Shaping an antibody Fv against the catalytic subunit of molybdopterin synthase

A helical glutamate, flanked by other acidic residues and lying near the N-terminal strand, was the landmark of this site on the molybdopterin synthase catalytic subunit from Fulvivirga. All structures and changes in binding described here were predicted by computation, and none was measured.

Target sequence: MIKITELPLSPEDVMSTVYDNDAGAVNVYVGTAKVYNQDKKVVRLEYEVDIDQAIEVIEKIIEEMKDKWPVHHVTIHHRSGVLTLGEVEVVIAVSAIEAKESFAACEYAVEALRKADVIKKNEIYAEGEELHK

Starting Fv: VH: EVQLVESGPSLVKPSQTLSLTCSVTGDSITRGYWNWIRKFPGNKLEFMGYIKYSGRIYYKPSLKSRISITRDTSKNQYFLQLNSVTAEDTATYYCARTGAINGILSGAMDYWGQGTSVTVSS VL: DIQMTQTTSSLSASLGDGITISCRASQDFTKGLNWYQQKPDGTVKLLIYYDDLLLSGVPSRFSGSGSGTDYSLTISNLEQEDIATYFCQQSFDLPYTFGGGTKLEIK

Backbone model:
């Protein structure tokens, strides 16, 4: 399952969507907003997203995970809009028969999502200039 | 608005191949998931399978030996073939789209065709 | 496969009544339950997705609830246009499966 939302994320809700009677392991990654980027204090994050494009890319990442490992369920929730520091940016949950596959698949998803750059992050600093476009 | 229209024969003889077309307007079949569903006499619904935007396919395991789902992206159409039909394949056949709804992709089918009735009889 | 059961095959109610249609899954899941309306003319429409989210354009008298194995569709203030068969469907695990349907009649 995939969800892109301006509402706060719930790691507990995401984790609940991947339980399966046959799964022996669940792995959850929770990414949070950083306080500083390169000595500058970040005061808020703003996400720009083409929702349809982002869902297609994330769905492709999930397909790659299921091709590489015998995972049962994968759910990815990502924030859009405006975040304050310490808020949850992304939650990735993976269930699998064995723990090693859930770890490997979850790590893959974190890296693939970061590299895909489908949700543009704008960091707003105390001086009021956005750093990333 | 997204519209799906099923077309094909209304009568097929036992042991033959049932072939149906779904013609799609208002959206590209290179986005989302494109499903086939059938409704038996007695109002039971069965999901048969899909072809997704990437061209990847899922078939319901009980049908896997007889089913084929393909597409023609240039015509914005996708197809169902069901081999070796029997009277038990008599049903109304629907095509339907799965897409993201308000940023959520969870497998719900948000647009359906009107259905086409197929009878398998001698 | 996840089996979906709608034990009530037919309901009869009066205009303005509220009704609840039940759906039971053979195993626990969350956020994978959808509700469809099939009118007498054969037209199928999505009403509720993601357990309880109302599709845009569907009247607010429709609501979904439930979790785990037990799910419900509630229709308040019944109108003549609500004469239909209602199906639950799970999209949590492949193959997707449907309930047997509940036919609503207005008496």
């Amino acid at each position: 399952m995939i969800k892109i939302t301006e509402l706060p994320l719930s790691p507990e809700d995401v984790m609940s969507t991947v339980y399966d009677n046959d799964a022996g392991a669940v792995n959850v990654y929770v990414g949070t907003a950083k306080v500083y980027n390169q000595d500058k204090k970040v005061v808020r994050l703003e996400y720009e997203v083409d929702i349809d494009q982002a869902i297609e890319v994330i769905e492709k990442i999930i397909e790659e995970m299921k091709d590489k490992w015998p995972v049962h369920h994968v759910t990815i929730h990502h924030r859009s809009g405006v975040l304050t520091l310490g808020e949850v940016e992304v939650v990735i949950a993976v269930s699998a028969i064995e723990a090693k596959e859930s770890f490997a698949a979850c790590e893959y998803a974190v890296e693939a999502l970061r590299k895909a750059d489908v949700i543009k992050k704008n960091e707003i600093y105390a001086e009021g200039e956005e750093l990333h476009k | 608005e997204v519209q799906l229209v099923e077309s094909g024969p209304s009568l097929v003889k036992p042991s033959q191949t049932l072939s149906l077309t779904c013609s799609v307007t208002g959206d590209s079949i290179t986005r989302g998931y494109w499903n086939w569903i059938r409704k038996f006499p007695g109002n039971k619904l069965e999901f048969m399978g899909y072809i997704k935007y990437s061209g990847r396919i899922y078939y319901k395991p009980s049908l896997k030996s007889r089913i084929s789902i393909t597409r023609d992206t240039s015509k914005n159409q996708y197809f169902l073939q069901l081999n070796s039909v029997t009277a038990e394949d008599t049903a109304t056949y629907y095509c339907a789209r799965t897409g993201a709804i308000n940023g959520i992709l969870s497998g719900a089918m948000d647009y359906w065709g009107q259905g086409t009735s197929v009878t398998v009889s001698s | 496969d996840i089996q979906m059961t709608q034990t009530t095959s037919s309901l009869s109610a009066s205009l303005g009544d509220g009704i609840t249609i039940s759906c039971r899954a053979s195993q626990d899941f969350t956020k994978g339950l959808n509700w469809y309306q099939q009118k007498p003319d054969g037209t199928v429409k999505l009403l509720i997705y993601y357990d309880d989210l109302l599709l845009s354009g569907v009247p607010s008298r429709f609501s979904g609830s439930g979790s785990g194995t037990d799910y419900s569709l509630t229709i308040s203030n019944l109108e003549q246009e609500d004469i239909a068969t209602y199906f639950c469907q799970q999209s949590f695990d492949l193959p997707y499966t449907f309930g047997g349907g509940t036919k609503l009649e207005i008496k």

Residues are numbered sequentially along each chain, not by an antibody convention. Antibody residues carry VH or VL, and unlabelled ones belong to the target.

The landmark was Glu59. In the starting model it received hydrogen bonds from VH Tyr33 and VH Tyr53 and formed a salt bridge with VH Lys52, while VH Arg56 paired with Glu63 and Asp67. CDR-H3 ran along the N-terminal strand, and VL covered Met1, Ser16, Thr17, His73 and His77. Each round mutated the incumbent, the best design so far, and was judged against it.

Round 1 combined VH Ile104→Tyr/Ser106→Met in CDR-H3 with VL Phe92→Leu/Asp93→Tyr in CDR-L3, and ranked far lower. VH Ile104 had rested on Lys3, VH Ser106 had grazed Met1, and both VL residues had lain against His73, with the aspartate close to the like-charged Asp20. The variant could not be placed reliably. Three enlarged side chains may have crowded the interface, but no single mutation could be blamed.

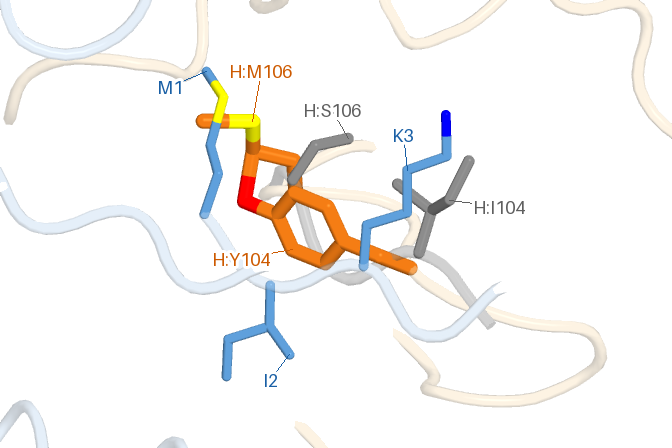
VH Ile104→Tyr/Ser106→Met overlaid on the incumbent's pose near Met1, Ile2 and Lys3, with old side chains gray, new ones orange and target residues blue. In every panel, a dashed line is a polar contact in that particular model; some don't hold up in repeat predictions, and the text doesn't count them.

Round 2 tested VH Leu105→Tyr, which was predicted to impair binding severely. This CDR-H3 leucine had hydrogen-bonded to Ile2, backbone to backbone, while its side chain nestled against Ile2, Ile55 and Glu59. No dependable binding geometry emerged with tyrosine. The space between strand and helix probably suited a compact aliphatic group better than a long ring with a polar tip.

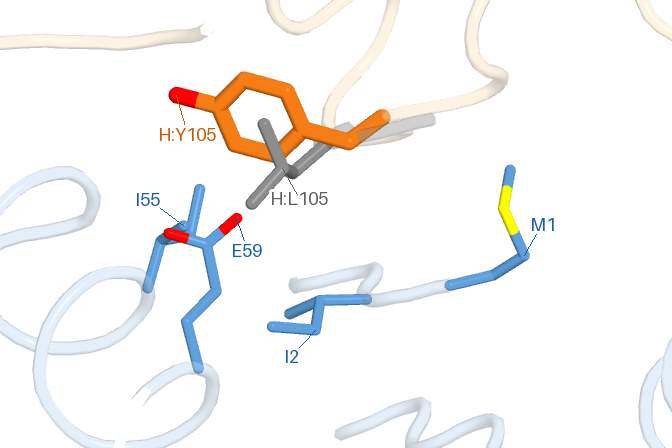
VH Leu105→Tyr with Met1, Ile2, Ile55 and Glu59.

In round 3, VL Phe92→Leu alone was disfavored by the calculation. The phenylalanine had lain against His73, whereas the leucine touched Thr17 instead. Elsewhere, VH Arg31 reached Glu56 and VH Tyr53 bonded to the Lys60 backbone, but VH Lys52 lost its salt bridge to Glu59. A flat aromatic ring was plausibly the better partner for the histidine.

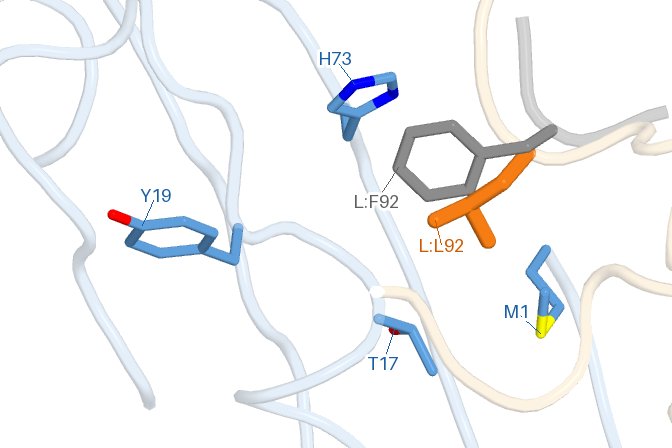
VL Phe92→Leu among Met1, Thr17, Tyr19 and His73.

Round 4 brought together VH Lys52→Arg/Leu105→Phe and VL Lys31→Asn/Phe92→Tyr, a set expected to reduce affinity sharply. VH Lys52 in CDR-H2 had paired with Glu59 and Glu63, and VL Lys31 in CDR-L1 had lain across Met1 and Thr17. The contacts at Ile2 and His73 were also at stake, and the model found no convincing arrangement. Another ring at VH 105 was a reasonable suspect after round 2, although the mutations were not separated.

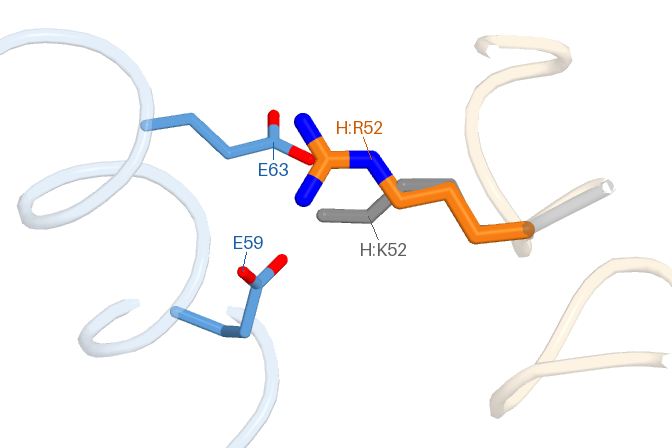
VH Lys52→Arg overlaid on the incumbent's pose beside Glu59 and Glu63.

Round 5 made the isomeric mutation VH Ile104→Leu and ranked much lower. Leucine kept the contact with Lys3 and added Met1, which VL Tyr50 now touched as well. However, VL Lys31 left Met1 and Thr17, and VL Tyr50 lost its hydrogen bond to His77. Moving the side-chain branch apparently disturbed the neighboring VL contacts. Isoleucine's β-branching, which favors an extended backbone, may also have suited a loop lying along a strand.

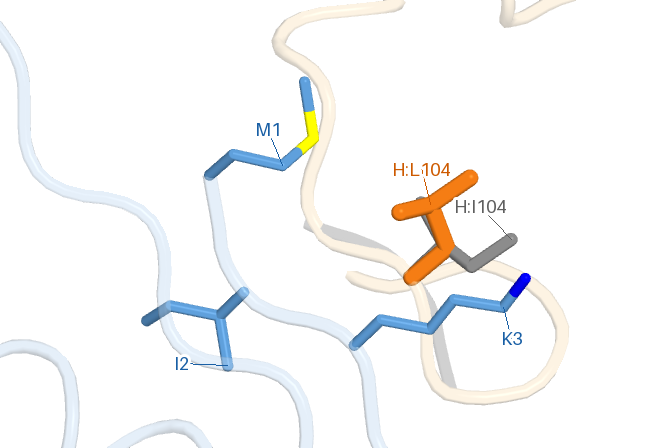
VH Ile104→Leu beside Met1, Ile2 and Lys3.

VL Thr30→Tyr, in round 6, was predicted to boost binding and became the incumbent. The CDR-L1 threonine had touched Ser16 and Thr17. Tyrosine retained both and extended along that helix to Asp13, packing against it and forming a hydrogen bond. Its length and hydroxyl probably brought a new acceptor within reach. Across the interface, VH Ser54 gained a hydrogen bond to Glu63, while VH Lys52 lost its packing there.

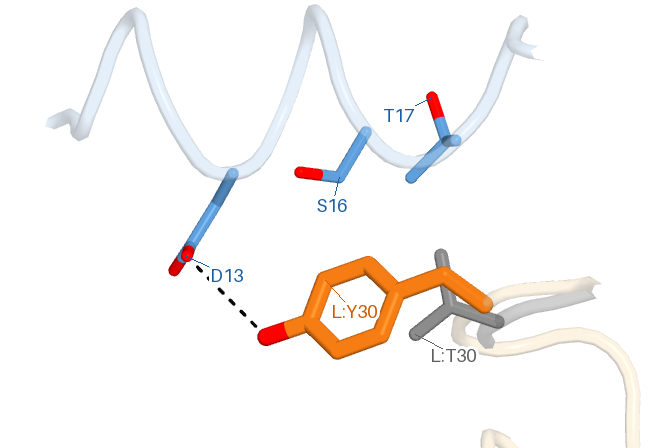
VL Thr30→Tyr with Asp13, Ser16 and Thr17.

Round 7 introduced VH Tyr53→Phe in CDR-H2. The calculation favored it, and it was carried forward alongside VL Tyr30. In the incumbent, VH Tyr53 had leaned on Glu59 and hydrogen-bonded to the Lys60 backbone. Phenylalanine kept the packing without the bond, and VH Tyr33 drew back from Glu59. These losses did not explain the gain. Possibly the hydroxyl had cost more to strip of water than its bond repaid.

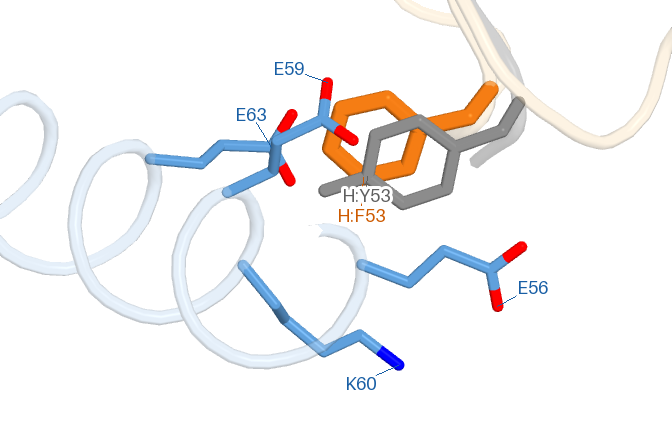
VH Tyr53→Phe near Glu56, Glu59, Lys60 and Glu63.

With VL Tyr30→Ile in round 8, affinity was expected to fall. Isoleucine still covered Ser16 and Thr17, as the original threonine had, but gave up both the packing and the hydrogen bond at Asp13. This supported the inference that tyrosine's advantage came from reaching the aspartate, and that a hydrophobic side chain alone was insufficient.

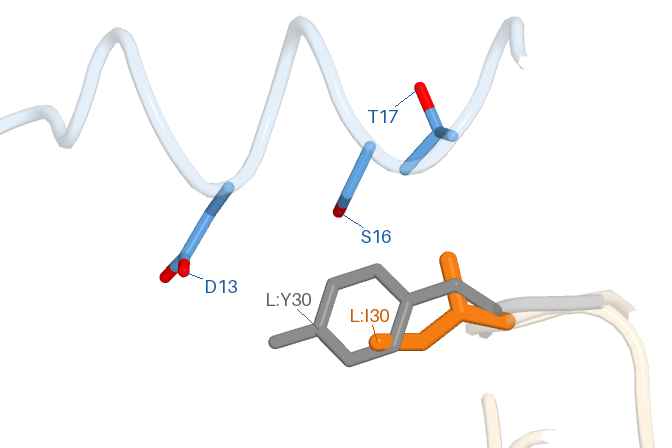
VL Tyr30→Ile facing Asp13, Ser16 and Thr17.

Round 9 returned to VH Leu105→Tyr on the updated incumbent, and it again ranked far lower. Where leucine had linked Ile2 to Ile55 and Glu59, tyrosine left the complex without a trustworthy model. The mutations adopted in other loops had evidently not made this position more accommodating.

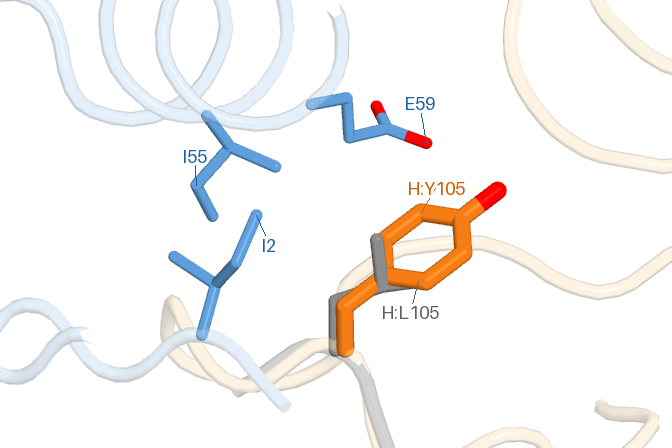
VH Leu105→Tyr overlaid on the incumbent's pose near Ile2, Ile55 and Glu59.

In round 10, VH Ala100→Ser/Gly103→Pro/Ile104→Phe with VL Phe92→Asp was strongly disfavored. VH Ala100 in CDR-H3 had touched Ile55, the VH Gly103 backbone had bonded to that of Ile4, and the other two residues had covered Lys3 and His73. The variant's placement was uncertain. Proline restricts the backbone and lacks an amide hydrogen, so it may have spoiled the strand pairing, but serine and aspartate also put polar groups where nonpolar ones had packed. Their shares of the loss remained unknown.

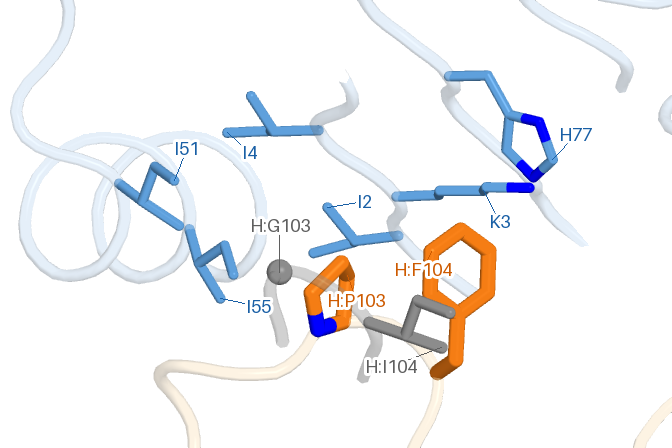
VH Gly103→Pro/Ile104→Phe overlaid on the incumbent's pose among Ile2, Lys3, Ile4, Ile51, Ile55 and His77.

Round 11 repeated VH Ile104→Leu, which was predicted to diminish binding, though less steeply than in round 5. Leucine again touched Met1 in addition to Lys3, and VL Lys31 again lost Met1 and Thr17. The recurrence suggested that leucine gained its extra contact at the expense of the VL lysine.

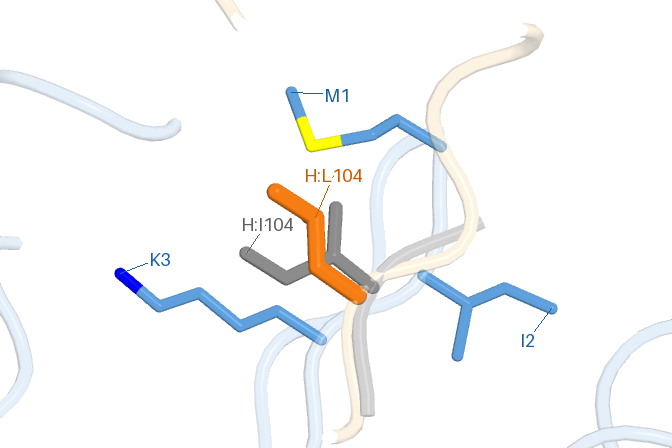
VH Ile104→Leu with Met1, Ile2 and Lys3.

Round 12 joined VH Phe53→Lys to VL Tyr30→Thr/Lys31→Phe/Phe92→Leu and was expected to reduce affinity greatly. VH Lys53 traded packing on Glu59 for a salt bridge with Glu56. VL Thr30 held only Thr17, VL Phe31 shifted from Met1 to Asp13 while keeping Thr17, and VL Leu92 touched Met1 and His73. VH Tyr33 regained its packing on Glu59, but VH Ser54 lost its bond to Glu63. The new salt bridge did not rescue the set, in which threonine at VL 30 and leucine at VL 92 had each already ranked below an aromatic residue.

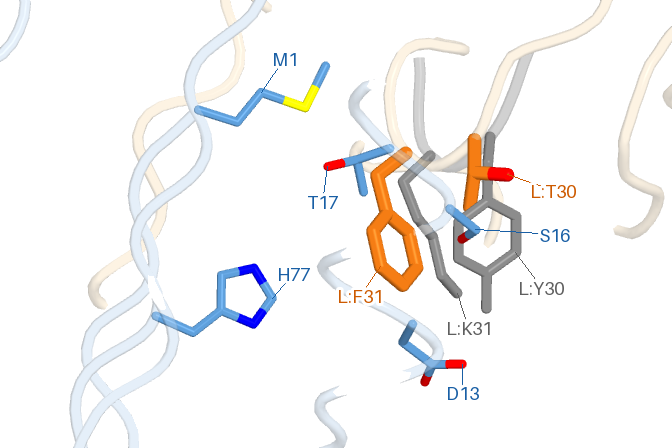
VL Tyr30→Thr/Lys31→Phe near Met1, Asp13, Ser16, Thr17 and His77.

VH Leu105→Asp followed in round 13 and was predicted to impair binding heavily. No credible complex was obtained. Aspartate would have placed a negative charge against the hydrophobic Ile2 and Ile55 and next to the acidic Glu59. Together with the tyrosine results, this implied that the position needed both the right size and a nonpolar surface.

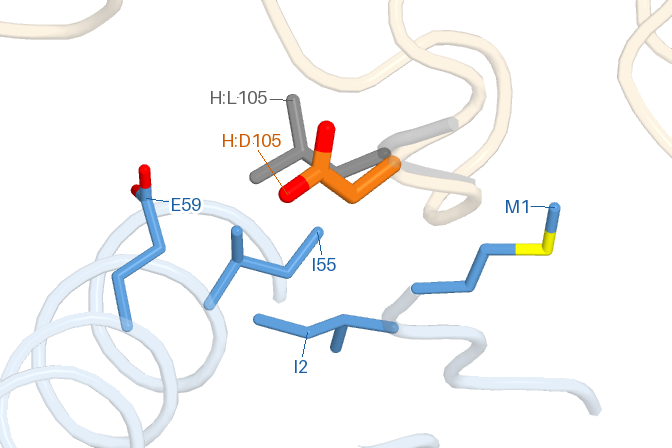
VH Leu105→Asp overlaid on the incumbent's pose near Met1, Ile2, Ile55 and Glu59.

Round 14 tried VH Arg31→Pro in CDR-H1, which left predicted binding essentially unchanged, so the incumbent stayed. Arginine had packed against Glu56 and formed a salt bridge with it. Proline touched Asp52 and Glu56 without any charge pairing, and VH Phe53 slipped off Glu59. The salt bridge may have been worth little, as is common for ion pairs exposed to water, or the new packing may have compensated.

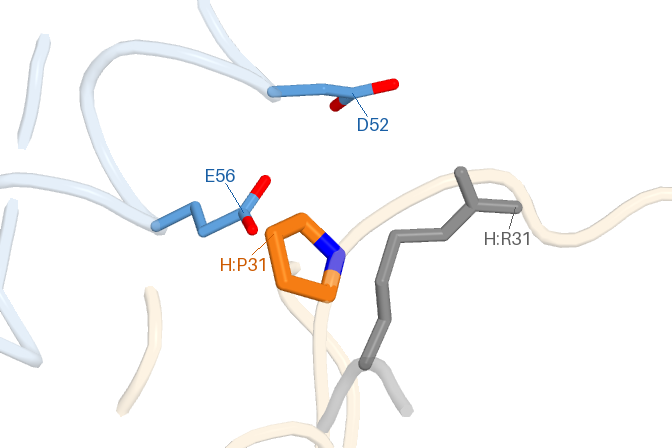
VH Arg31→Pro beside Asp52 and Glu56.

In round 15, VL Gly32→Asn ranked lower. The CDR-L1 glycine had made no persistent contact with the target, and asparagine only brushed Met1. Its neighbors lost more: VL Tyr30 let go of Asp13, hydrogen bond included, and VL Lys31 left Met1. Glycine's small size or backbone freedom probably allowed the loop to present those side chains.

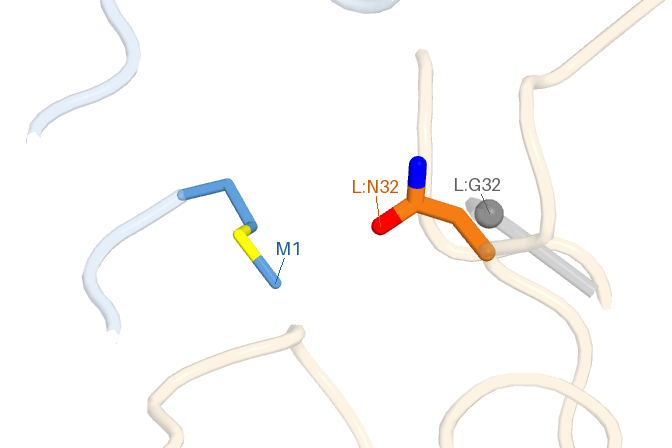
VL Gly32→Asn next to Met1.

The calculation disfavored VL Phe92→Ser in round 16. Serine scarcely reached His73, which the phenylalanine ring had covered, and VL Lys31 lost its contact with Thr17. With both a smaller hydrophobic residue and a small polar one ranking lower, a broad ring seemed the best fit for this spot.

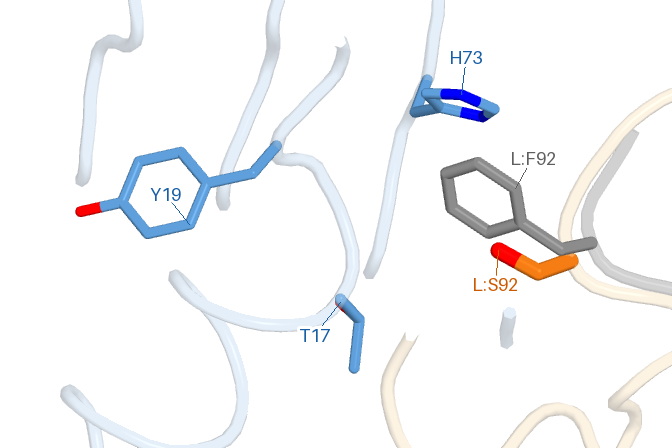
VL Phe92→Ser among Thr17, Tyr19 and His73.

Round 17 combined VH Tyr33→Trp/Lys52→Arg/Arg56→Lys with VL Leu33→Phe. It was predicted to improve binding and became the incumbent. VH Tyr33 in CDR-H1 had by then been only marginally in touch with Glu59, whereas tryptophan packed against it and hydrogen-bonded to it. In CDR-H2, VH Lys52 had been pairing with Glu63 alone, and arginine bridged both Glu59 and Glu63, as its broad guanidinium group allows. VH Lys56 kept the packing on Glu63 and the salt bridge to Asp67 but gave up the one to Glu63. VL 33, in CDR-L1, made no lasting target contact in either form. Firmer engagement of Glu59 was a plausible source of the gain, although no mutation was isolated.

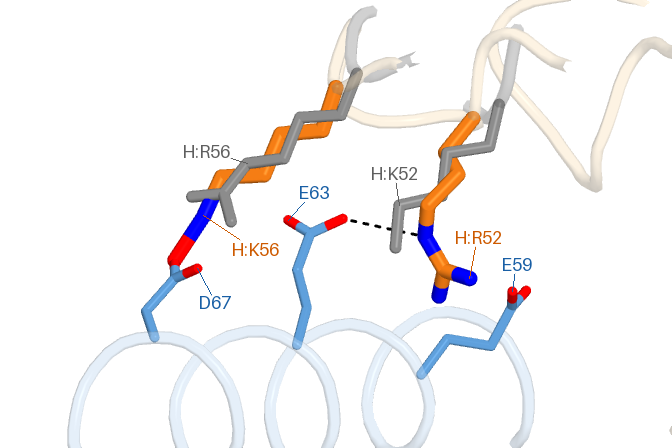
VH Arg56→Lys/Lys52→Arg facing Glu59, Glu63 and Asp67.

This design was the best overall. It ranked far higher than the starting Fv, its interface was predicted with confidence, and it carried VH Tyr33→Trp/Lys52→Arg/Tyr53→Phe/Arg56→Lys and VL Thr30→Tyr/Leu33→Phe.

Final Fv: VH: EVQLVESGPSLVKPSQTLSLTCSVTGDSITRGWWNWIRKFPGNKLEFMGYIRFSGKIYYKPSLKSRISITRDTSKNQYFLQLNSVTAEDTATYYCARTGAINGILSGAMDYWGQGTSVTVSS VL: DIQMTQTTSSLSASLGDGITISCRASQDFYKGFNWYQQKPDGTVKLLIYYDDLLLSGVPSRFSGSGSGTDYSLTISNLEQEDIATYFCQQSFDLPYTFGGGTKLEIK

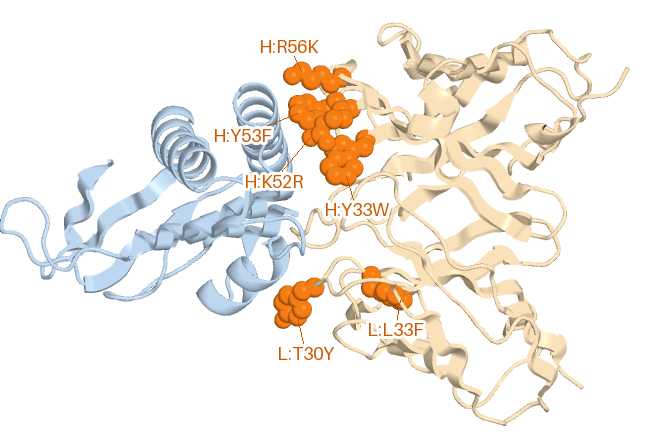
The whole final complex, with the target pale blue, the Fv pale orange and the side chains that differ from the start shown as orange spheres.

For this target, the predictions favored a CDR-H3 paired with the N-terminal strand through the backbones of VH Gly103 and VH Leu105. The leucine filled the space by Ile2 and Ile55, and β-branched VH Ile104 lay on Lys3. Along the acidic helix, they favored a ring without a hydroxyl at VH 53 and, as a group, an aromatic hydrogen-bond donor at VH 33 and cations at VH 52 and VH 56 facing Glu59, Glu63 and Asp67. The charge at VH 31 appeared dispensable. In VL, they favored a tyrosine at 30 long enough to reach Asp13, glycine at 32 and phenylalanine at 92 against His73. The mutations to avoid, by the same calculations, were tyrosine or a negative charge at VH 105, smaller side chains at VL 30 or VL 92, and those such as VH Ile104→Leu or VL Gly32→Asn that pulled VL Lys31 away from Met1.